# Reshaping a minibinder against a Dulcicalothrix TPS domain protein

The target was the filamentous haemagglutinin FhaB/tRNA nuclease CdiA-like TPS domain-containing protein of Dulcicalothrix desertica, possibly just one domain of it: MIINGVLSDKIEGGAQSGNNLFHSFSEFNINTGRGVYFTNPTDVTNIFTRVTGANLSNINGILGVEGNANLFLMNPNGIIFGYGWRRNYNDNNWKR

The starting design was an 85-residue minibinder: MKFVKIKKNKSLEEVKEKVIELVEEEDPDLVDEIEEVFKKMIEENGLYEADDAYVFYDEDDDEKELAFSFQFKDFSLLMLWKFKK

The two are predicted to dock like this:
């Protein structure tokens, strides 16, 4: 699936409670040149995702939400970001 | 896109102040939302300090997006927020 010109996967489903949607993954990583987008029902305003496995998350591709919900991603083992997670990202560089 | 790295220098209050400084002229309505999010992190979740913090601001034709990446003592947290133009 192509979203914003990037080959991407959609994450659907999850456990809804009120305005919150919950996901749990043993691993969560995004490869360079790829994207992952969460989706949500209209009445969901927050998406909470917890990584339960033993590995950190490598976010080297685009991470987003297709709907209007906010995304919270938590990993007790850490999250690291590569240049591909945002277009034109250049670590420690602030362009004005 | 704008990017700010804020190291284990200090409190989430200091992170909040820096983020507000970067966005207040571009979208004053975001200031109130940023204050509320930081208030919840501090008051409701007890998150007073971070070892590292990064803030990304990006904008295109239809939406604005803030992303916060925090490294806390026991876990990492990423938040993505979208705002409409």
């Amino acid at each position: 699936m192509i979203i914003n010109g990037v080959l991407s996967d959609k994450i659907e489903g999850g456990a809804q409670s009120g305005n919150n949607l919950f996901h749990s993954f043993s691993e969560f990583n995004i490869n360079t040149g790829r994207g992952v987008y969460f989706t949500n029902p209209t009445d969901v305003t927050n998406i909470f995702t917890r990584v339960t496995g033993a590995n950190l998350s490598n976010i080297n591709g685009i991470l987003g939400v297709e709907g209007n919900a906010n995304l919270f991603l938590m990993n007790p083992n850490g999250i690291i970001f590569g240049y591909g997670w945002r277009r034109n990202y250049n670590d420690n560089n602030w362009k004005r | 896109m704008k990017f700010v790295k804020i190291k284990k220098n200090k409190s989430l209050e200091e992170v909040k102040e820096k983020v507000i400084e970067l966005v207040e002229e571009e979208d004053p309505d975001l200031v109130d939302e940023i204050e509320e999010v930081f208030k919840k992190m501090i008051e409701e979740n007890g998150l007073y300090e971070a070892d590292d913090a990064y803030v990304f601001y990006d904008e295109d034709d239809d939406e604005k997006e803030l992303a916060f990446s925090f490294q806390f003592k026991d876990f990492s947290l990423l938040m993505l927020w979208k705002f409409k133009k």

At the modelled site, the binder's fourth strand paired with the target's backbone at Leu71, Leu73 and Asn75. Nearby lay the target's Phe72, Phe81 and a loop bearing Trp85, Arg86, Tyr89 and Trp94. All structures and binding effects here were computed, and none has been tested experimentally.

Each round put substitutions into the running best, initially the starting design, and was judged against it.

## Round 1

Phe56Glu/Ser76Asp was predicted to neither help nor hurt binding. Glutamate gave up the phenyl ring's contacts with the target's Trp85 and Tyr89, at surprisingly little net cost. Asp76 kept serine's hydrogen bonds to the backbone of target Asn75 and Ile79.

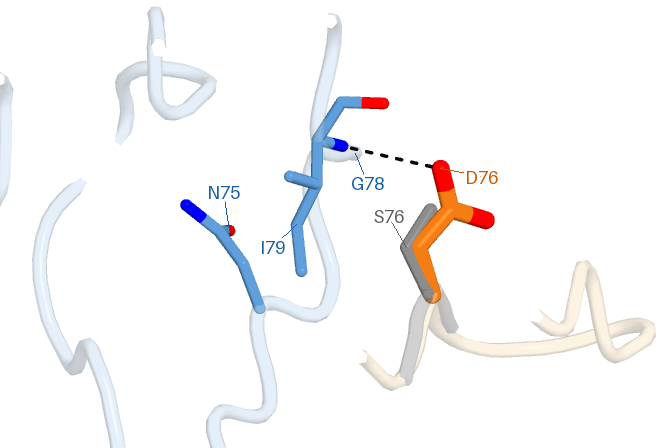
Ser76Asp beside target Asn75, Gly78 and Ile79, with the old side chain gray, the new one orange and target residues blue. Here and below, any dashes link polar atoms that lie close in one sampled model; the text goes by what most predictions agree on, which may be fewer bonds.

## Round 2

On this prediction, Phe56Tyr/Leu77Ile would make binding far weaker. No reliable complex emerged. Phe56 had rested against target Trp85 and Tyr89, and Leu77 against Phe72; either the added hydroxyl or the branching nearer the backbone could have spoiled the fit.

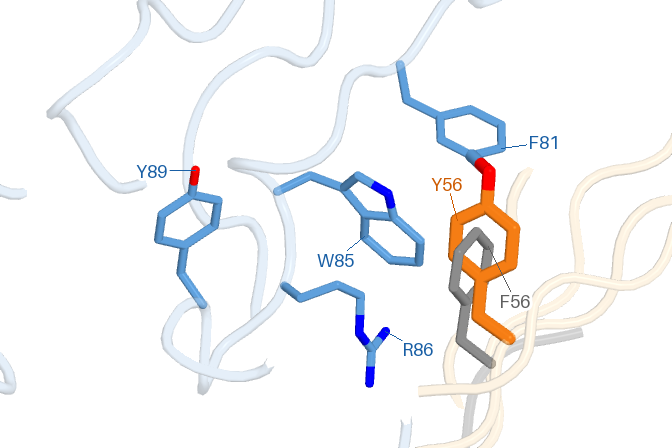
Phe56Tyr with target Phe81, Trp85, Arg86 and Tyr89.

## Round 3

Honestly, the Tyr54Thr/Phe56Met/Gln71Lys mutant looked like a wash in the model. Flexible, nonpolar methionine preserved the contacts with target Trp85 and Tyr89, and Thr54 reached Trp94. Binder Ser76, however, lost its hydrogen bond to target Ile79.

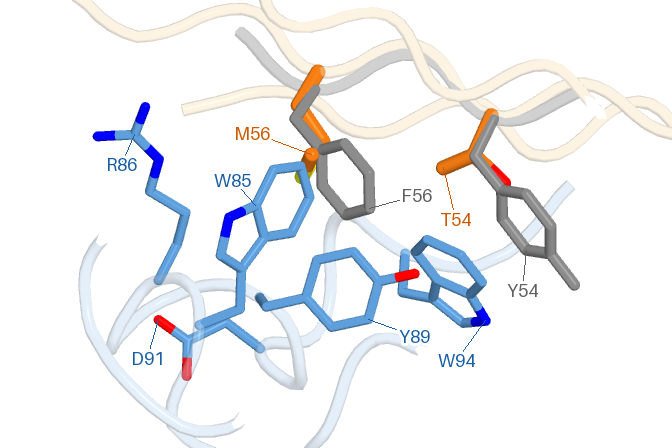
Phe56Met and Tyr54Thr with target Trp85, Tyr89 and Trp94.

## Round 4

Phe56Trp/Leu78Ser/Lys82Tyr appeared severely detrimental to predicted binding, leaving the binder's placement uncertain. Leu78 had nestled among target Leu73, Phe81 and Trp85, a greasy patch that small, polar serine would cover poorly. The larger ring at 56, or replacing Lys82, which bonded to the backbone of target Val65 and Gly67, may also have mattered.

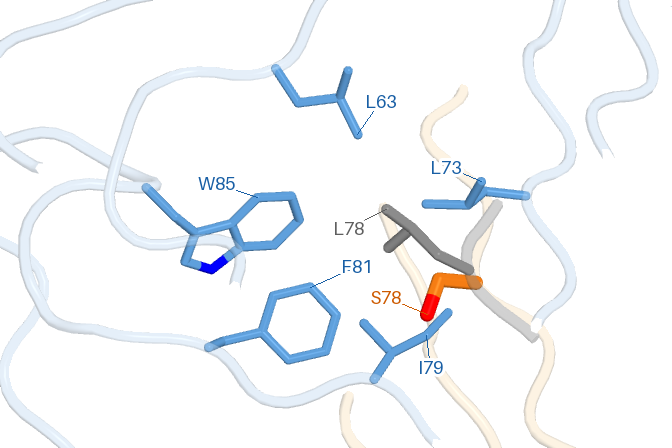
Leu78Ser, laid onto the earlier design's pose, with target Leu73, Phe81 and Trp85.

## Round 5

Leu22Met/Gln71Lys/Met79Phe was a probable large impairment, by the calculation, with no convincing docked arrangement. Binder Leu22 had no steady target contact, and Lys71 had been tolerated in round 3. That pointed tentatively to position 79, where a rigid ring may not have fitted against target Phe72 as methionine did.

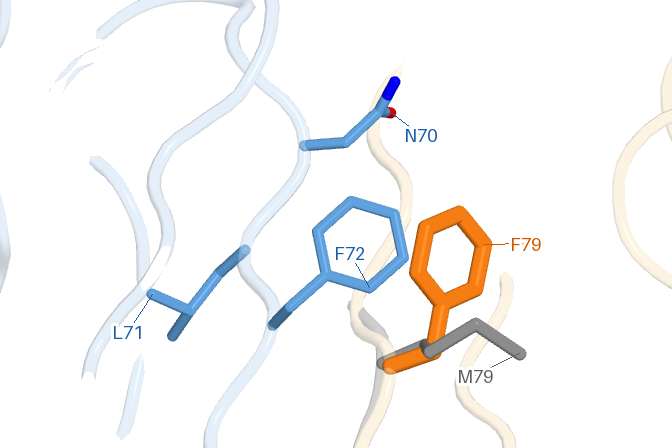
Met79Phe with target Asn70, Leu71 and Phe72.

## Round 6

Binding was modelled for Glu21Asn/Glu63Asn/Lys64Ile, which helped, and this became the running best. None of the original residues had steadily touched the target, and afterwards only Asn63 grazed its Asn68. Elsewhere, binder Gln71 gained a hydrogen bond to the backbone of target Ile79, and binder Trp81 met target Phe72, suggesting an indirect benefit.

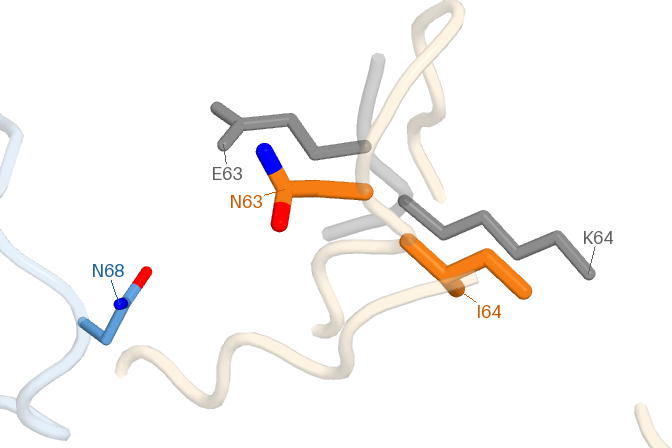
Glu63Asn and Lys64Ile near target Asn68.

## Round 7

Phe56Leu/Met79Tyr was expected to make binding much weaker, and the complex could not be modelled with confidence. A second aromatic replacement at 79 strengthened the suspicion of crowding against target Phe72, although the ring facing target Trp85 and Tyr89 had been removed too.

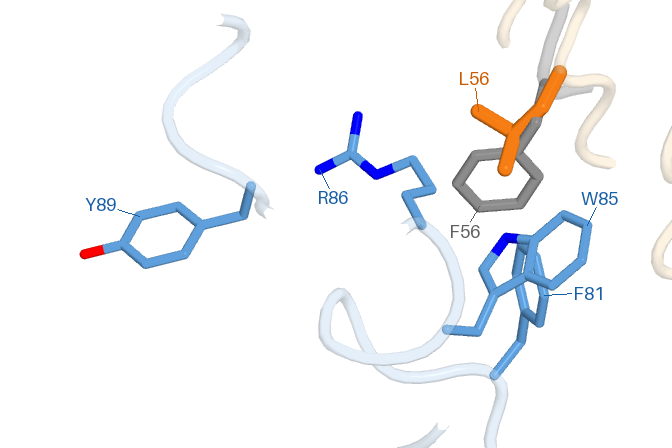
Phe56Leu with target Phe81, Trp85, Arg86 and Tyr89.

## Round 8

The Asp58Gly/Glu65Phe mutant looked like a long step backward computationally, with no dependable binding mode. Glu65 had formed a salt bridge with target Arg86, and Asp58 had brushed Arg86 and Arg87. Stripping both acids from beside these arginines was a plausible cause, though glycine could also have loosened the binder's second strand.

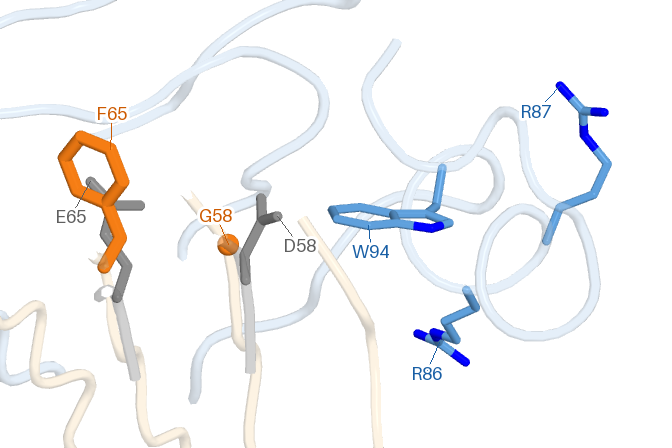
Asp58Gly and Glu65Phe with target Arg86, Arg87 and Trp94.

## Round 9

Lys18His/Phe56Leu appeared detrimental to modelled binding. Histidine lost the contact Lys18 had made with target Arg96, while Leu56 held Trp85 but no longer reached Tyr89. The bond from binder Gln71 to target Ile79 also disappeared. Still, a complex formed with Leu56, further implicating Tyr79 in round 7.

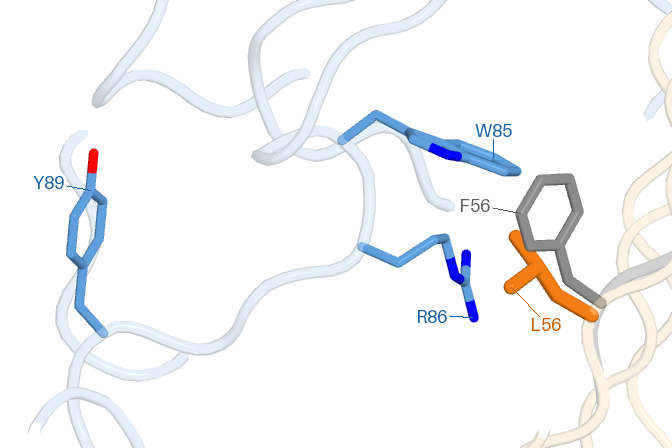
Phe56Leu with target Trp85, Arg86 and Tyr89.

## Round 10

For Asn21Gln/Leu78Trp/Leu80Ile, the forecast was a probable major impairment, without a trustworthy complex. Both leucines had paired with the target strand while pressing their side chains against its Trp85. Tryptophan may have overfilled the space at 78, but the effect of Ile80 could not be separated.

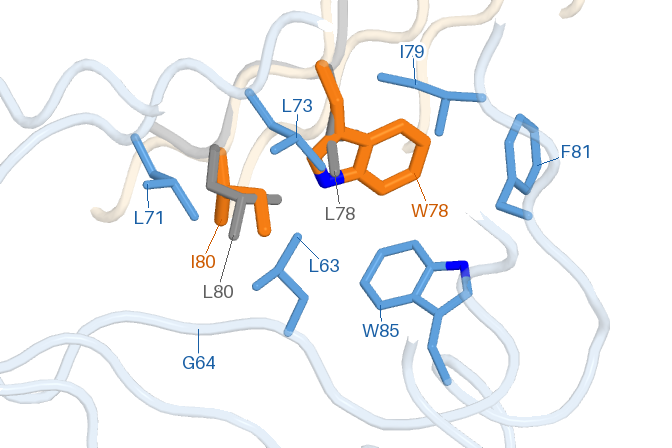
Leu78Trp and Leu80Ile with target Leu63, Leu71, Leu73, Phe81 and Trp85.

## Round 11

Binding was computed for Phe56Met/Ala67Ile/Met79Phe, which hurt it badly and left the docking unresolved. Met56 had been tolerated earlier, so suspicion fell on the recurring ring opposite target Phe72, and on isoleucine's bulk where little Ala67 had sat against target Trp85.

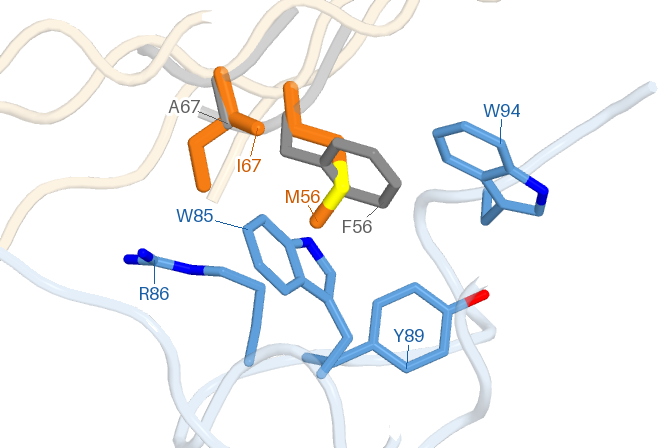
Phe56Met and Ala67Ile with target Trp85, Arg86, Tyr89 and Trp94.

## Round 12

On this prediction, Tyr57Asp/Phe75Val/Leu80Tyr would weaken binding greatly. No credible interface was found. Leu80 had fitted among target Leu63, Gly64, Leu71 and Trp85, perhaps too snugly for tyrosine. Aspartate also put a charge where Tyr57 had met target Trp94, while Phe75 had only skimmed the target.

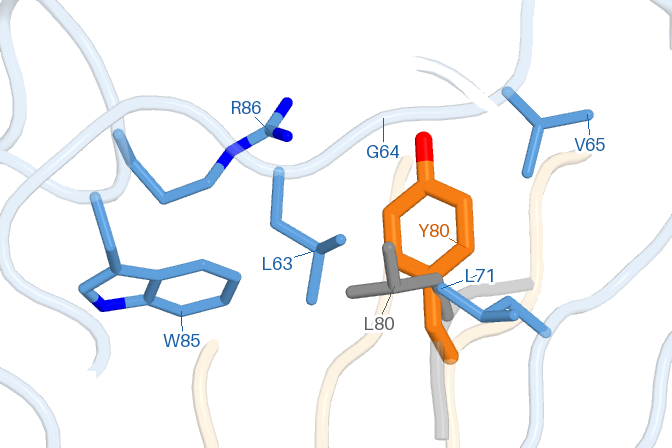
Leu80Tyr with target Leu63, Gly64, Leu71 and Trp85.

## Round 13

The Met41Leu/Ser69Ile mutant looked like an improvement in the model and became the running best. Ser69 had touched target Phe81; isoleucine reached Trp85 as well, and binder Tyr54 and Phe56 joined in against Phe81, though Leu78 let go of it. A hydrocarbon side chain plausibly suited those rings better than a hydroxyl. Leu41 made no steady target contact, but an indirect contribution remained possible.

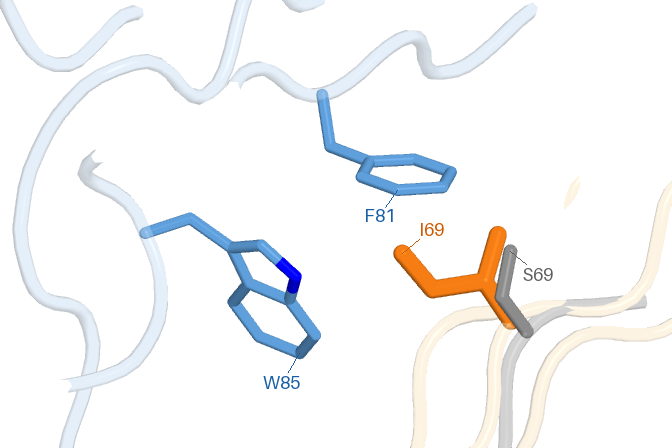
Ser69Ile with target Phe81 and Trp85.

## Round 14

Phe3Leu/Leu22Tyr/Leu80Val appeared inconsequential for predicted binding. Val80 kept the backbone bond to target Leu71 and the contact with Trp85, but fell short of Leu63 and Gly64. Leu3 still met target Tyr89, and Tyr22 stayed off the interface. Smaller nonpolar residues seemed acceptable at 3 and 80.

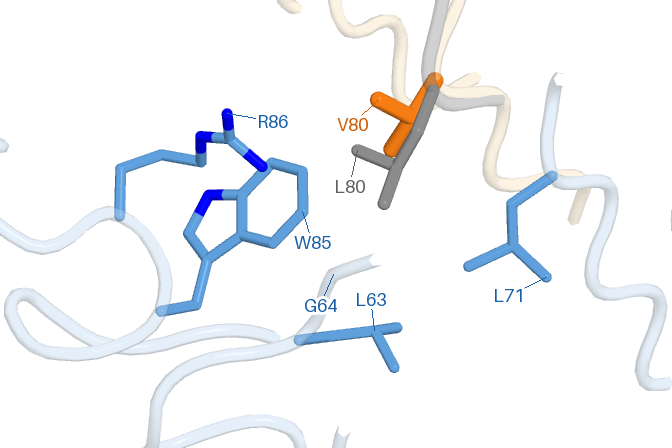
Leu80Val with target Leu63, Gly64, Leu71 and Trp85.

## Round 15

Lys2Gln/Phe3Met/Val4Ala came out of the calculation as a probable wash. Gln2 gained a hydrogen bond to target Trp94, and Ala4 stayed against that ring, but Met3 lost phenylalanine's contacts with target Tyr89 and Asn93. Gain and loss may have cancelled.

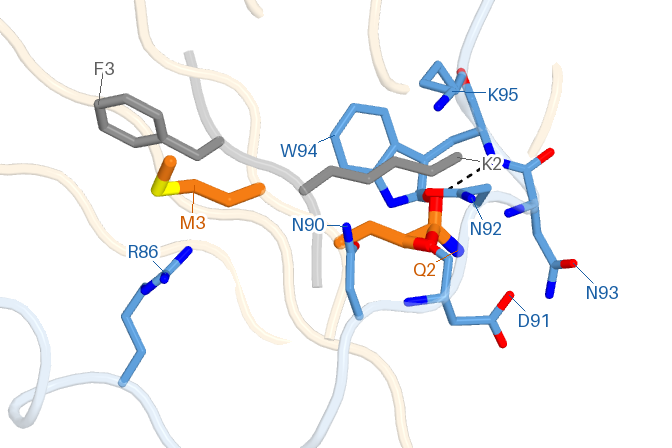
Phe3Met and Lys2Gln with target Asn90, Asn93 and Trp94.

## Round 16

Met79Val/Trp81Met/Lys84Pro was predicted to help binding and became the running best. Val79 kept the contact with target Phe72, whereas Met81 withdrew from it, and Pro84 settled against target Asn68. Binder Val37 and Lys40 now reached Phe72, with Lys40 also meeting target Phe48. Smaller strand residues may have let the binder's second helix approach, consistent with the trouble accompanying rings at 79, though no substitution was isolated.

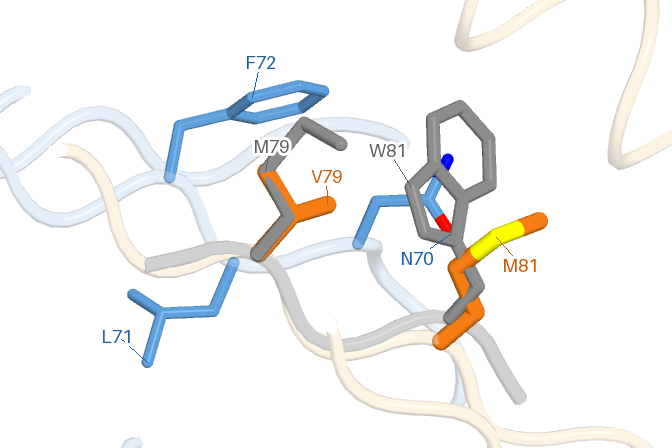
Met79Val and Trp81Met with target Asn70, Leu71 and Phe72.

## Round 17

Asp32Lys/Lys40Ile/Ser76Asp was expected to leave binding about the same. Ile40 covered target Phe48 and Phe72 as lysine had, suggesting that the hydrocarbon portion was what counted. Asp76 again preserved serine's hydrogen bonds, and position 32 stayed clear of the target.

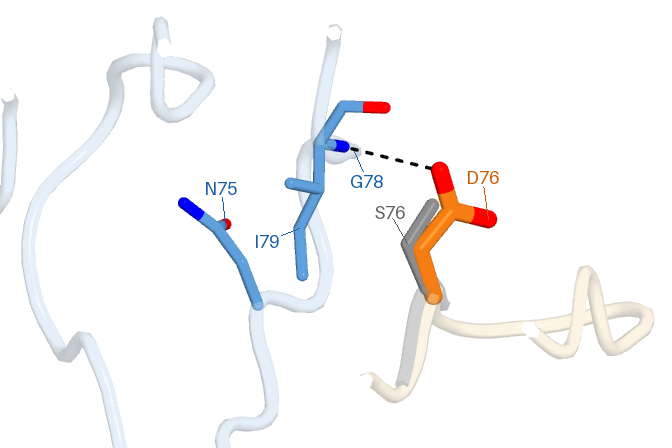
Ser76Asp with target Asn75, Gly78 and Ile79.

## Round 18

Honestly, the Lys40Ile/Val55Ile/Gln71Lys mutant looked like another computed wash. Ile40 retained target Phe48 and Phe72, while Lys71 lost glutamine's bond to target Ile79. Target Trp94 traded binder residues 2, 4 and 55 for 3, 54 and 56, hinting that it had no single preferred seat.

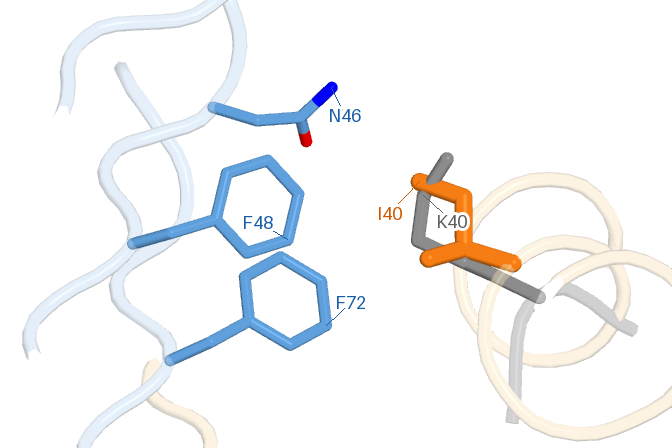
Lys40Ile with target Asn46, Phe48 and Phe72.

## Round 19

Glu33Leu/Tyr57Val appeared detrimental to predicted binding. Valine lost tyrosine's contact with target Trp94, which also parted from binder Lys2 and Leu22. Leu33 merely grazed target Asn70, and binder Pro84 left target Asn68. Losing a broad aromatic surface against tryptophan was a reasonable, though unproven, explanation.

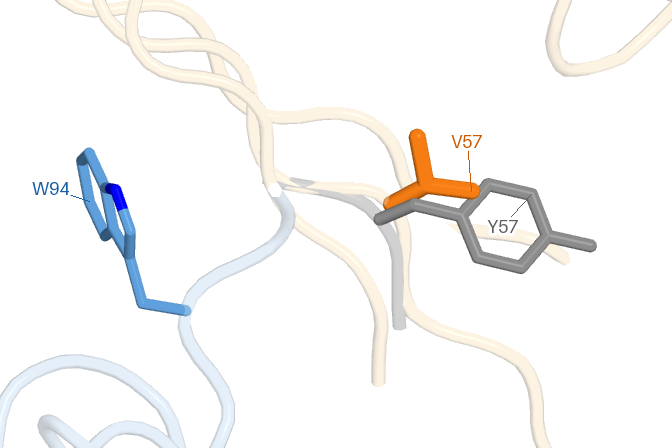
Tyr57Val with target Trp94.

## What the target wants from a binder

The best design overall came from round 16 and carried Glu21Asn/Met41Leu/Glu63Asn/Lys64Ile/Ser69Ile/Met79Val/Trp81Met/Lys84Pro. It had a confidently modelled interface and was predicted to bind far better than the starting design.

Its sequence was: MKFVKIKKNKSLEEVKEKVINLVEEEDPDLVDEIEEVFKKLIEENGLYEADDAYVFYDEDDDNIELAFIFQFKDFSLLVLMKFPK

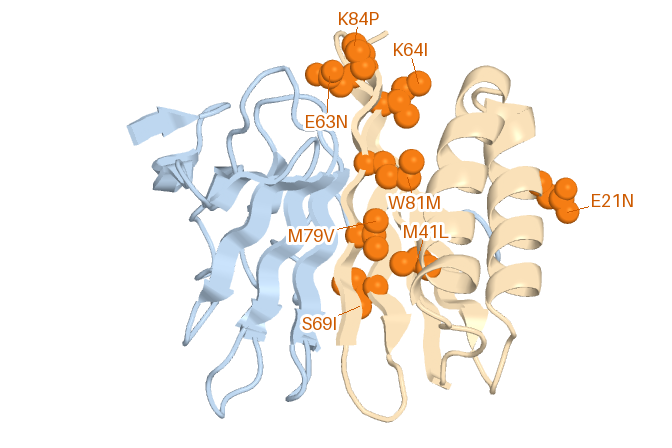
The whole final complex, with the target pale blue, the binder pale orange and side chains that differ from the start as orange spheres.

The predictions favored a binder strand paired through positions 76, 78 and 80 with target Asn75, Leu73 and Leu71, with Lys82 bonding to the backbone of target Val65 to Gly67. Aliphatic side chains suited the patch around target Leu63, Phe81 and Trp85: leucine at 78, leucine or valine at 80, and isoleucine at 69. On the strand's other face, target Phe72 was best met by compact Val79 alongside Leu77, with lysine or isoleucine at 40 extending to Phe48.

Along the target's loop, the models favored keeping Glu65 opposite Arg86 and an aromatic residue at 57 against Trp94. Phenylalanine was a sound choice at 56, although methionine and even glutamate were tolerated in some combinations.

The predictions argued against aromatic rings at binder positions 78 to 80, serine at 78, and removing the acids near the target's arginines. Because every round combined substitutions, these preferences remained inferences, with the warning against rings at 79 the best supported.